# Nanobody mutations against a BPM/SPOP BACK domain-containing protein

The target is a BPM/SPOP BACK domain-containing protein from Cricetidae.

Target sequence: MADAVLAAADKYGLERLKVMCERALCMDLSVENAAHTLFLADLHSAVQLKTQAMDFITARASEVFQTSTWKTVVDSYPHLVNEVCVSLASAQCPFLEPPLKRLKRS

Starting nanobody, numbered sequentially along its chain: QVQLQESGGGLVQAGGSLRLSCAASGSTDSISIYGWYRQAPGKQRELVAVIHYDRSRYADSVKGRFTISRDNAKNTVYLQMDSLRPEDTAVYYCNAQPRYDFGVQYWGQGTQVTVSS

Predicted structure:
Amino acid sequence: MADAVLAAADKYGLERLKVMCERALCMDLSVENAAHTLFLADLHSAVQLKTQAMDFITARASEVFQTSTWKTVVDSYPHLVNEVCVSLASAQCPFLEPPLKRLKRS
Amino acid sequence: QVQLQESGGGLVQAGGSLRLSCAASGSTDSISIYGWYRQAPGKQRELVAVIHYDRSRYADSVKGRFTISRDNAKNTVYLQMDSLRPEDTAVYYCNAQPRYDFGVQYWGQGTQVTVSS
């Protein structure tokens, strides 16, 4: 249960364990869990996981925005909605992102 | 299946305090997030507080006045409401979100809180 281990690592300040949990949760990202994962990452200050969840949501916004977990985020966490909107707008306008040459395609 | 039962609502004077309880039963090991929401007459249901293990987040309107907590031994989630205001008047609902069945949420029946001036 990676989310329980993430919470324990956060509580006890175990940063290497926290990063390991973030990687595990990132590998399990899906359309169905992305909004939930974004919330947990924000709540536990899991910066690497939050970035990866944001990228996933931006890449698959049309699917993620149809989930009920996303609707919970919209209704409850407007801060996160604003962050996703900014990320999505940056993806639609190259002038808001660093030159593509510096972005890894992987 | 998870069942949620709220209690502790009632009538209280402005500036007073109430403690709401939410008893969870059934497959409670599957629950990731517990929360409290409220719905005032003619308004949409809004988040009040959520808790995941040892981290909590609050609506701006209740920060510093309300505290969410959890007693794992009793499978019970609490909302301590201090410095109550008339605008806190609403039906308060307990909510639970499982870690594996994304999109499924469990709701209690609600408990009325009325804050008089």

Every structure and binding outcome here is a computer prediction, not a laboratory measurement.

## Q105Y

What does tyrosine do in place of this CDR3 glutamine?

Result: The variant is predicted to bind far more weakly than the starting design. Y105 keeps the glutamine's hydrogen bond to target T72 and adds packing against T69, so the contacts do not explain the loss.

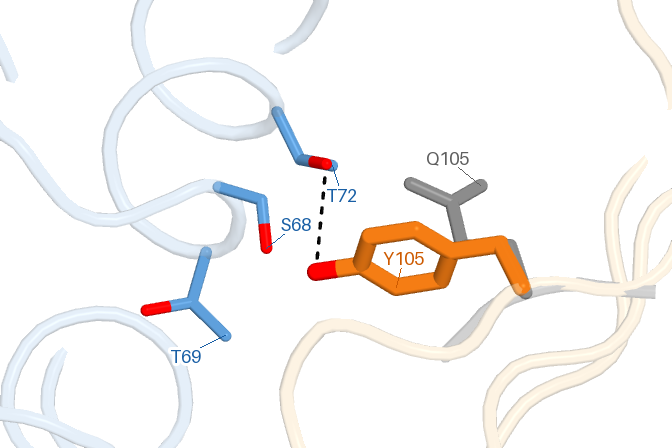
Q105Y beside target S68, T69 and T72, with the old side chain gray, the new one orange and target residues blue. Dashes in these pictures mark polar contacts in a single prediction; the text counts only contacts that most of the models share.

## S32A/R57E

What follows from an alanine in CDR1 and a charge reversal in CDR2?

Result: The calculation strongly disfavors the pair and finds no reliable binding position. Binder S32 only grazed the target, but R57 formed a salt bridge with target D42. Glutamate could repel that aspartate, making R57E the likelier cause.

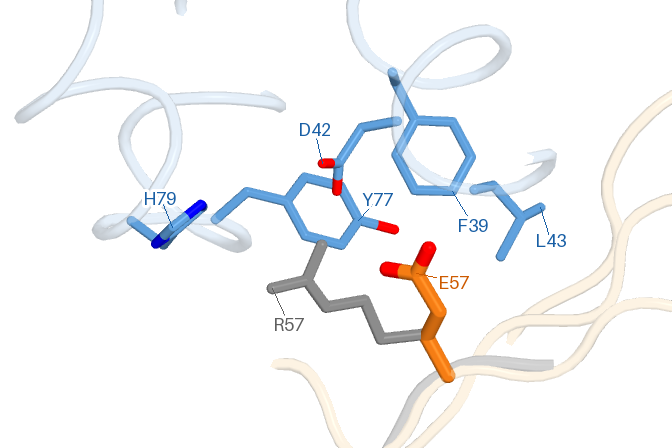
R57E laid onto the earlier pose, near target F39, D42, L43, Y77 and H79.

## D54P

How does proline fare at this CDR2 position?

Result: This variant ranks far lower, and its placement is uncertain. Binder D54 lay against target K11 and paired with its charge. Proline cannot make that salt bridge and may also distort the loop.

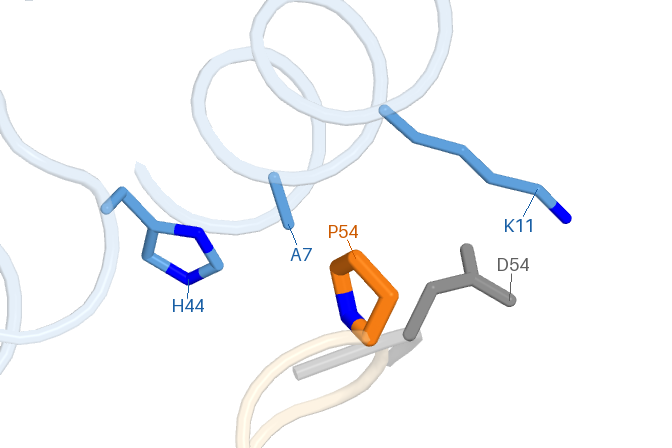
D54P with target A7, K11 and H44.

## Y53R/R55K

Suppose CDR2 gains an arginine and swaps another for lysine?

Result: Much weaker binding is predicted, with no dependable pose. Binder Y53 covered target A4 and A7, while R55 paired with D10 and rested on L43 and H44. Lysine preserves the charge, so the likelier problem is arginine on the nonpolar alanine patch.

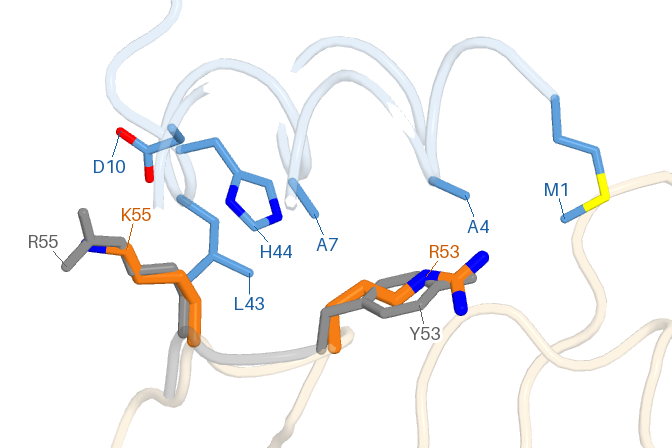
Y53R and R55K with target M1, A4, A7, D10, L43 and H44.

## Y53F/D54Y/S56L/R99A

What if three CDR2 residues and one in CDR3 become more hydrophobic?

Result: The modelled interaction gets far weaker, and no convincing complex emerges. Two salt bridges become impossible: binder D54 to target K11, and binder R99 to target D3. That may be the cause, although the four mutations cannot be separated.

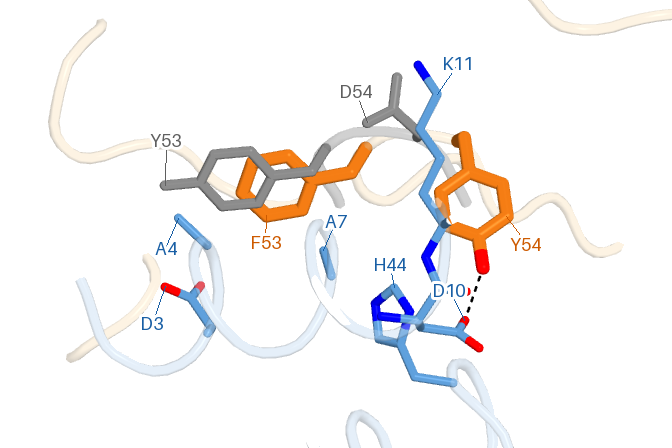
Y53F and D54Y with target D3, A4, A7, D10, K11 and H44.

## H52W

What happens with a larger ring in CDR2?

Result: Tryptophan is heavily disfavored, leaving the binder without a trustworthy placement. Binder H52 hydrogen-bonded to target D3 and H44 and nestled against L40 and L43. Tryptophan is probably too bulky for this partly polar niche.

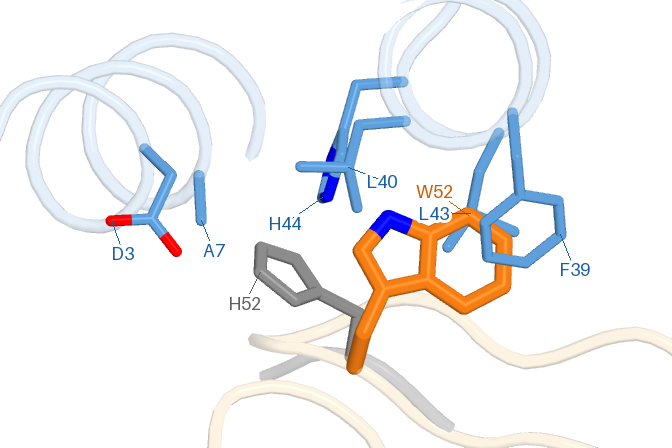
H52W laid onto the earlier pose, among target D3, A7, F39, L40, L43 and H44.

## S32G/R55K/S56A/F102I

How do smaller side chains across all three loops compare?

Result: Predicted binding is about unchanged, so the starting design remains the current lead. Binder K55 reproduces arginine's salt bridge to target D10. I102 touches target H36 and T69, where phenylalanine touched E32, N33 and H36. Binder I33 and V50 lose some packing, so gains and losses may cancel.

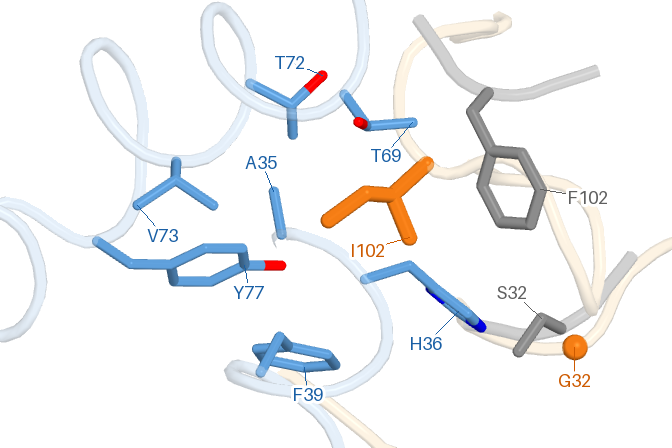
F102I and S32G, with the old binder laid onto the new pose, near target residues including H36, F39, T69 and Y77.

## S56E/F102N

What about an acid in CDR2 and an amide in CDR3?

Result: This variant is expected to be a weaker binder. E56, like serine, only brushes target L43. N102 gives up phenylalanine's packing on target E32, N33 and H36, plausibly the main cost. Elsewhere, binder Y100 reaches target N33, while H52 loses its hydrogen bond to target D3.

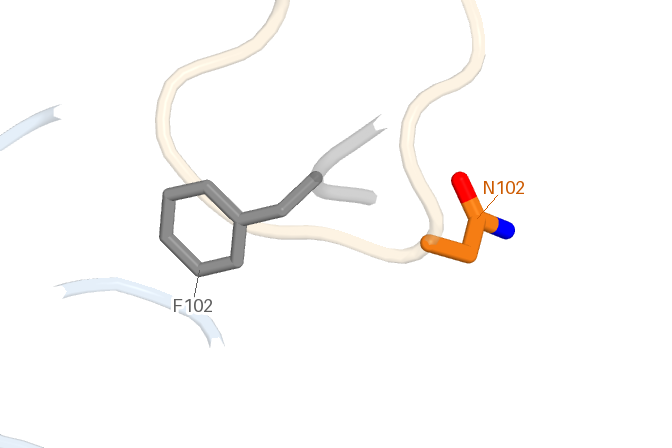
F102N, with the old binder laid onto the new pose and no target residue close enough to draw.

## Q97Y

How does an aromatic residue fare early in CDR3?

Result: The variant ranks far lower and has no settled pose. Binder Q97 made only glancing contact with target H36 and T72, so there was little to lose. Tyrosine may instead crowd the interface or reshape the loop.

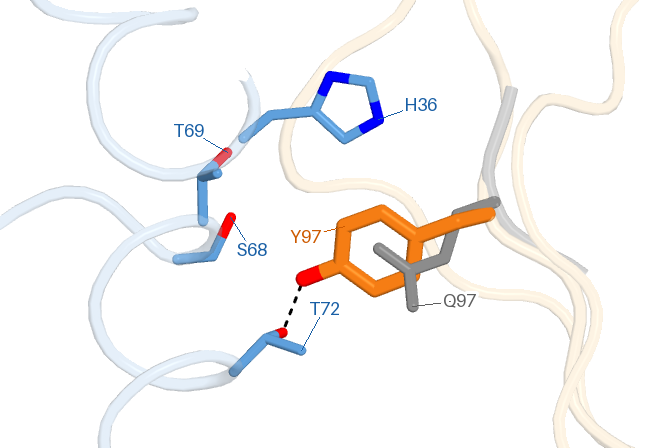
Q97Y with target H36, S68, T69 and T72.

## Y53F/F102I

What comes of removing a hydroxyl in CDR2 and trading a ring for a branched chain in CDR3?

Result: The pair is predicted to bind more tightly and becomes the current lead. F53 covers target A4 and A7 as tyrosine did. I102 keeps target N33 and H36 and exchanges E32 for T69. Binder S32 gains a hydrogen bond to target D3, while V50 leaves target Y77. Isoleucine may fit better, but neither mutation is tested alone.

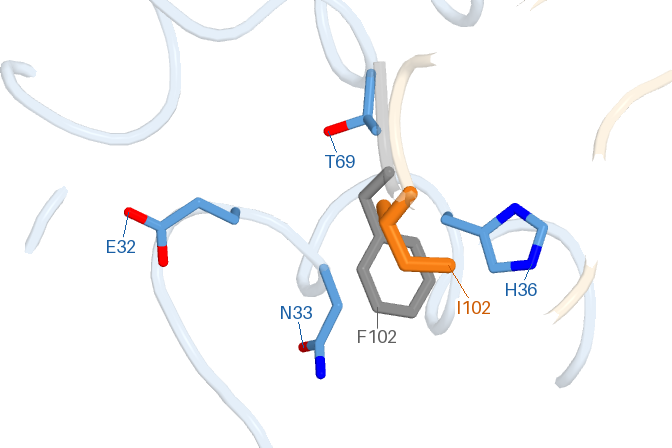
F102I with target E32, N33, H36 and T69.

## Q97H

What does histidine do at this CDR3 position?

Result: It ranks about level with the current lead and is not kept. H97 just skims target T72, where glutamine also skimmed H36 and Y77. Binder R57 and I102 gain contacts, while S32 and H52 lose hydrogen bonds to target D3, perhaps an even trade.

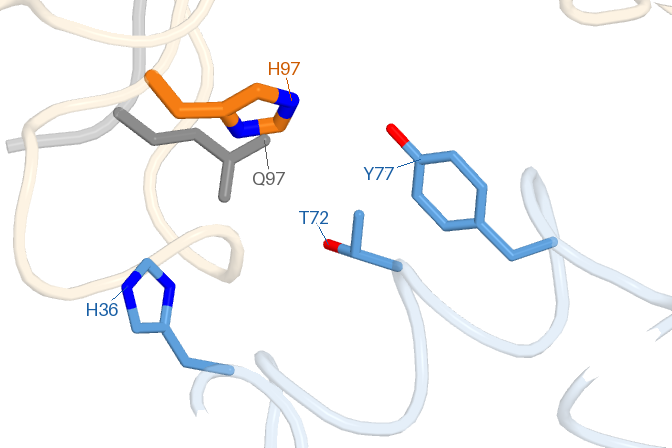
Q97H with target H36, T72 and Y77.

## P98G

What if a rigid CDR3 residue becomes a flexible one?

Result: The modelled interaction gets stronger, and P98G joins the current lead. Neither proline nor glycine consistently touches the target, so direct contacts offer no explanation. Glycine may let CDR3 settle into a more suitable shape.

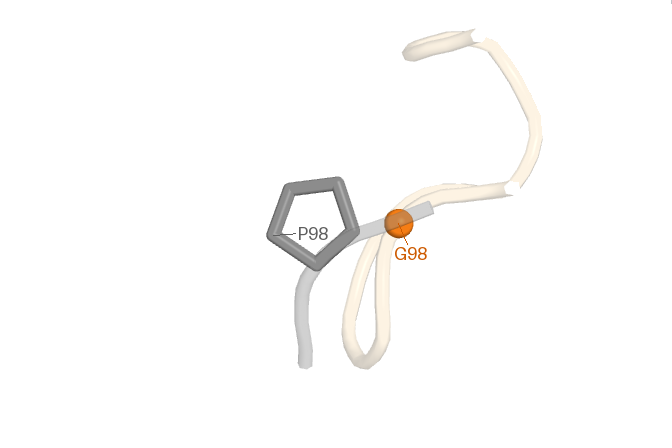
P98G, with no target residue close enough to draw.

## I102D

How does a negative charge fare here in CDR3?

Result: Far weaker binding is predicted. Binder I102 rested against target H36, whereas D102 only grazes target Q92 in a different pose. Burying a carboxylate where isoleucine sat is probably costly.

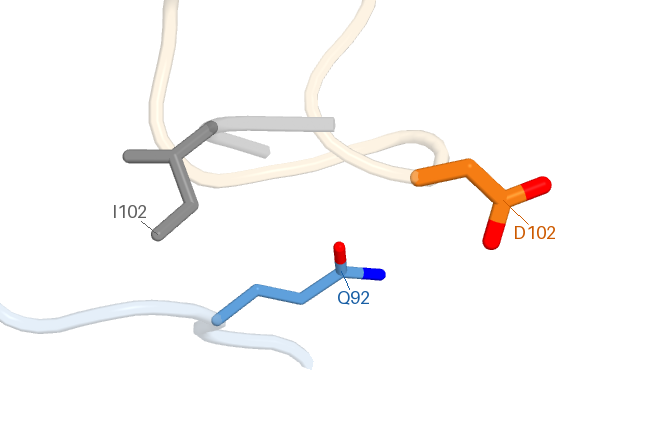
I102D near target Q92, with the old binder laid onto the new pose.

## I33V/S56R/R57K/I102V

What do two valines and two CDR2 substitutions do together?

Result: The calculation strongly disfavors them. V33 keeps target F39 but loses H36, and V102 shifts from target H36 to N33 and T69. R56 hardly meets the target, while K57 adds a salt bridge to target D42. Thinner packing around H36 may matter, though binder S32 gains a hydrogen bond there and no mutation is isolated.

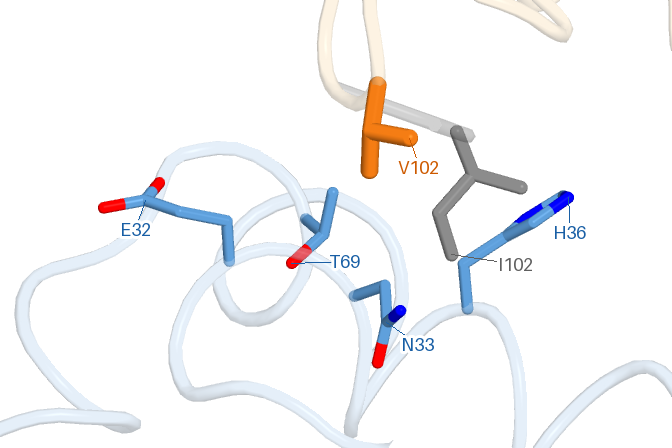
I102V near target E32, N33, H36 and T69, with the old binder laid onto the new pose.

## S56A

What is this CDR2 hydroxyl worth on its own?

Result: The modelled interaction hardly changes, and the current lead stays. Serine and alanine both make only marginal contact with target L43, suggesting that the hydroxyl contributes little.

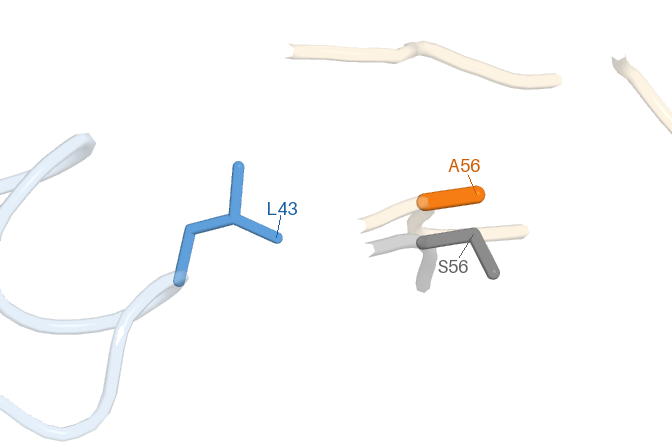
S56A beside target L43.

## T28I/F53Y/S56A/V104I

What if tyrosine returns to CDR2, alongside an alanine there and isoleucines in CDR1 and CDR3?

Result: This variant is expected to be a stronger binder and becomes the current lead. Y53 covers target A4 and A7 like phenylalanine, and A56 still just brushes L43. Binder positions 28 and 104 have no lasting target contact before or after. These contacts do not account for the gain, which may come through loop shape.

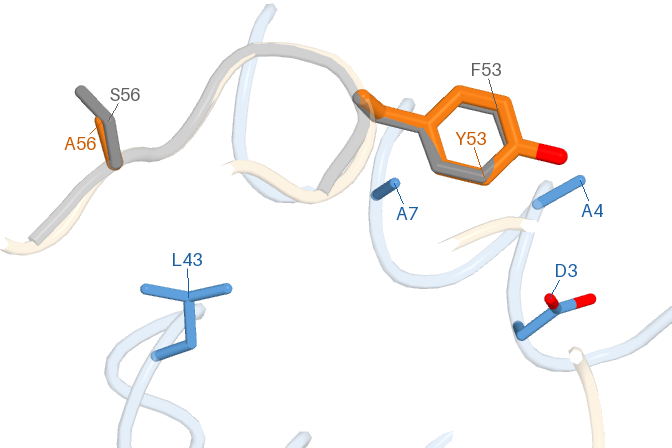
F53Y and S56A with target D3, A4, A7 and L43.

## R55K/R57T/Q97L/I102Y

What happens when both CDR2 arginines change along with two CDR3 residues?

Result: The variant ranks far lower, without a credible pose. In the current lead, R55 grips target D10, R57 hydrogen-bonds to target H79, and Q97 to target Y77. Binder I102 sits among target H36, F39, T69, T72 and Y77. Leucine cannot make glutamine's bond, threonine may fall short, and tyrosine may not fit, but the blame cannot be assigned.

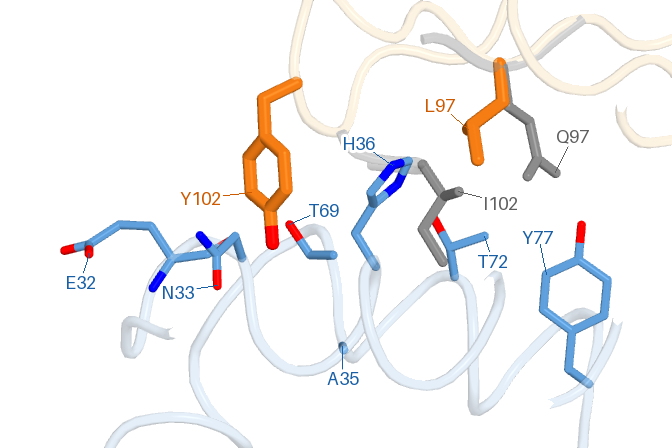
I102Y and Q97L laid onto the earlier pose, near target residues including H36, T69, T72 and Y77.

## I102S

How does a small polar residue compare at this CDR3 position?

Result: Serine is predicted to bind far more weakly and is not kept. Isoleucine's packing disappears, along with its backbone hydrogen bonds to target H36 and T72. Binder R57 and Q97 lose contacts too, although I33 and L47 gain some. The hydrophobic side chain probably anchors the loop.

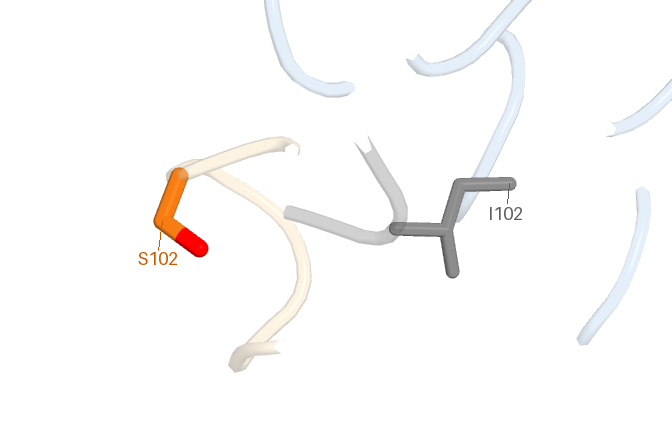
I102S, with the old binder laid onto the new pose and no target residue close enough to draw.

## The best design and what the target wants

The best design carries T28I/S56A/P98G/F102I/V104I, with position 53 back to tyrosine. It ranks far higher than the starting design, and its interface is predicted with confidence.

Final sequence: QVQLQESGGGLVQAGGSLRLSCAASGSIDSISIYGWYRQAPGKQRELVAVIHYDRARYADSVKGRFTISRDNAKNTVYLQMDSLRPEDTAVYYCNAQGRYDIGIQYWGQGTQVTVSS

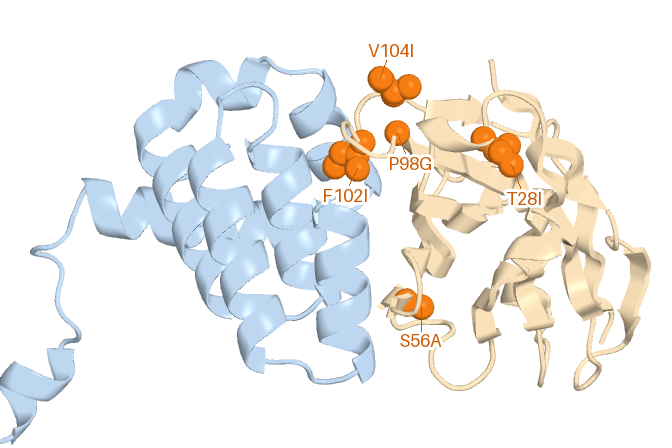
The final complex, with the target pale blue, the binder pale orange and side chains that differ from the start as orange spheres.

The predictions favor a hydrophobic anchor at binder position 102, with isoleucine lodged among target H36, F39, T69, T72 and Y77. Aspartate and serine are disfavored there, as is a variant containing asparagine. Glycine is favored over proline at binder position 98, probably through loop shape.

In CDR2, the predictions favor keeping H52 against target L40, L43 and H44, and an aromatic ring at position 53 over target A4 and A7. The better-ranked designs also keep three charge pairs: binder D54 with target K11, R55 with target D10, and R99 with target D3.

Around these, binder I33, L47 and V50 cover target F39 and Y77. Hydrogen bonds join binder Y37, R57, Q97, D101 and Q105 to target S76, H79, Y77, T69 and T72, respectively.

The calculations argue against tryptophan at binder position 52, proline at 54, tyrosine at 97 or 105 and, less certainly, arginine at 53 or glutamate at 57. An added contact alone is a poor guide to predicted binding.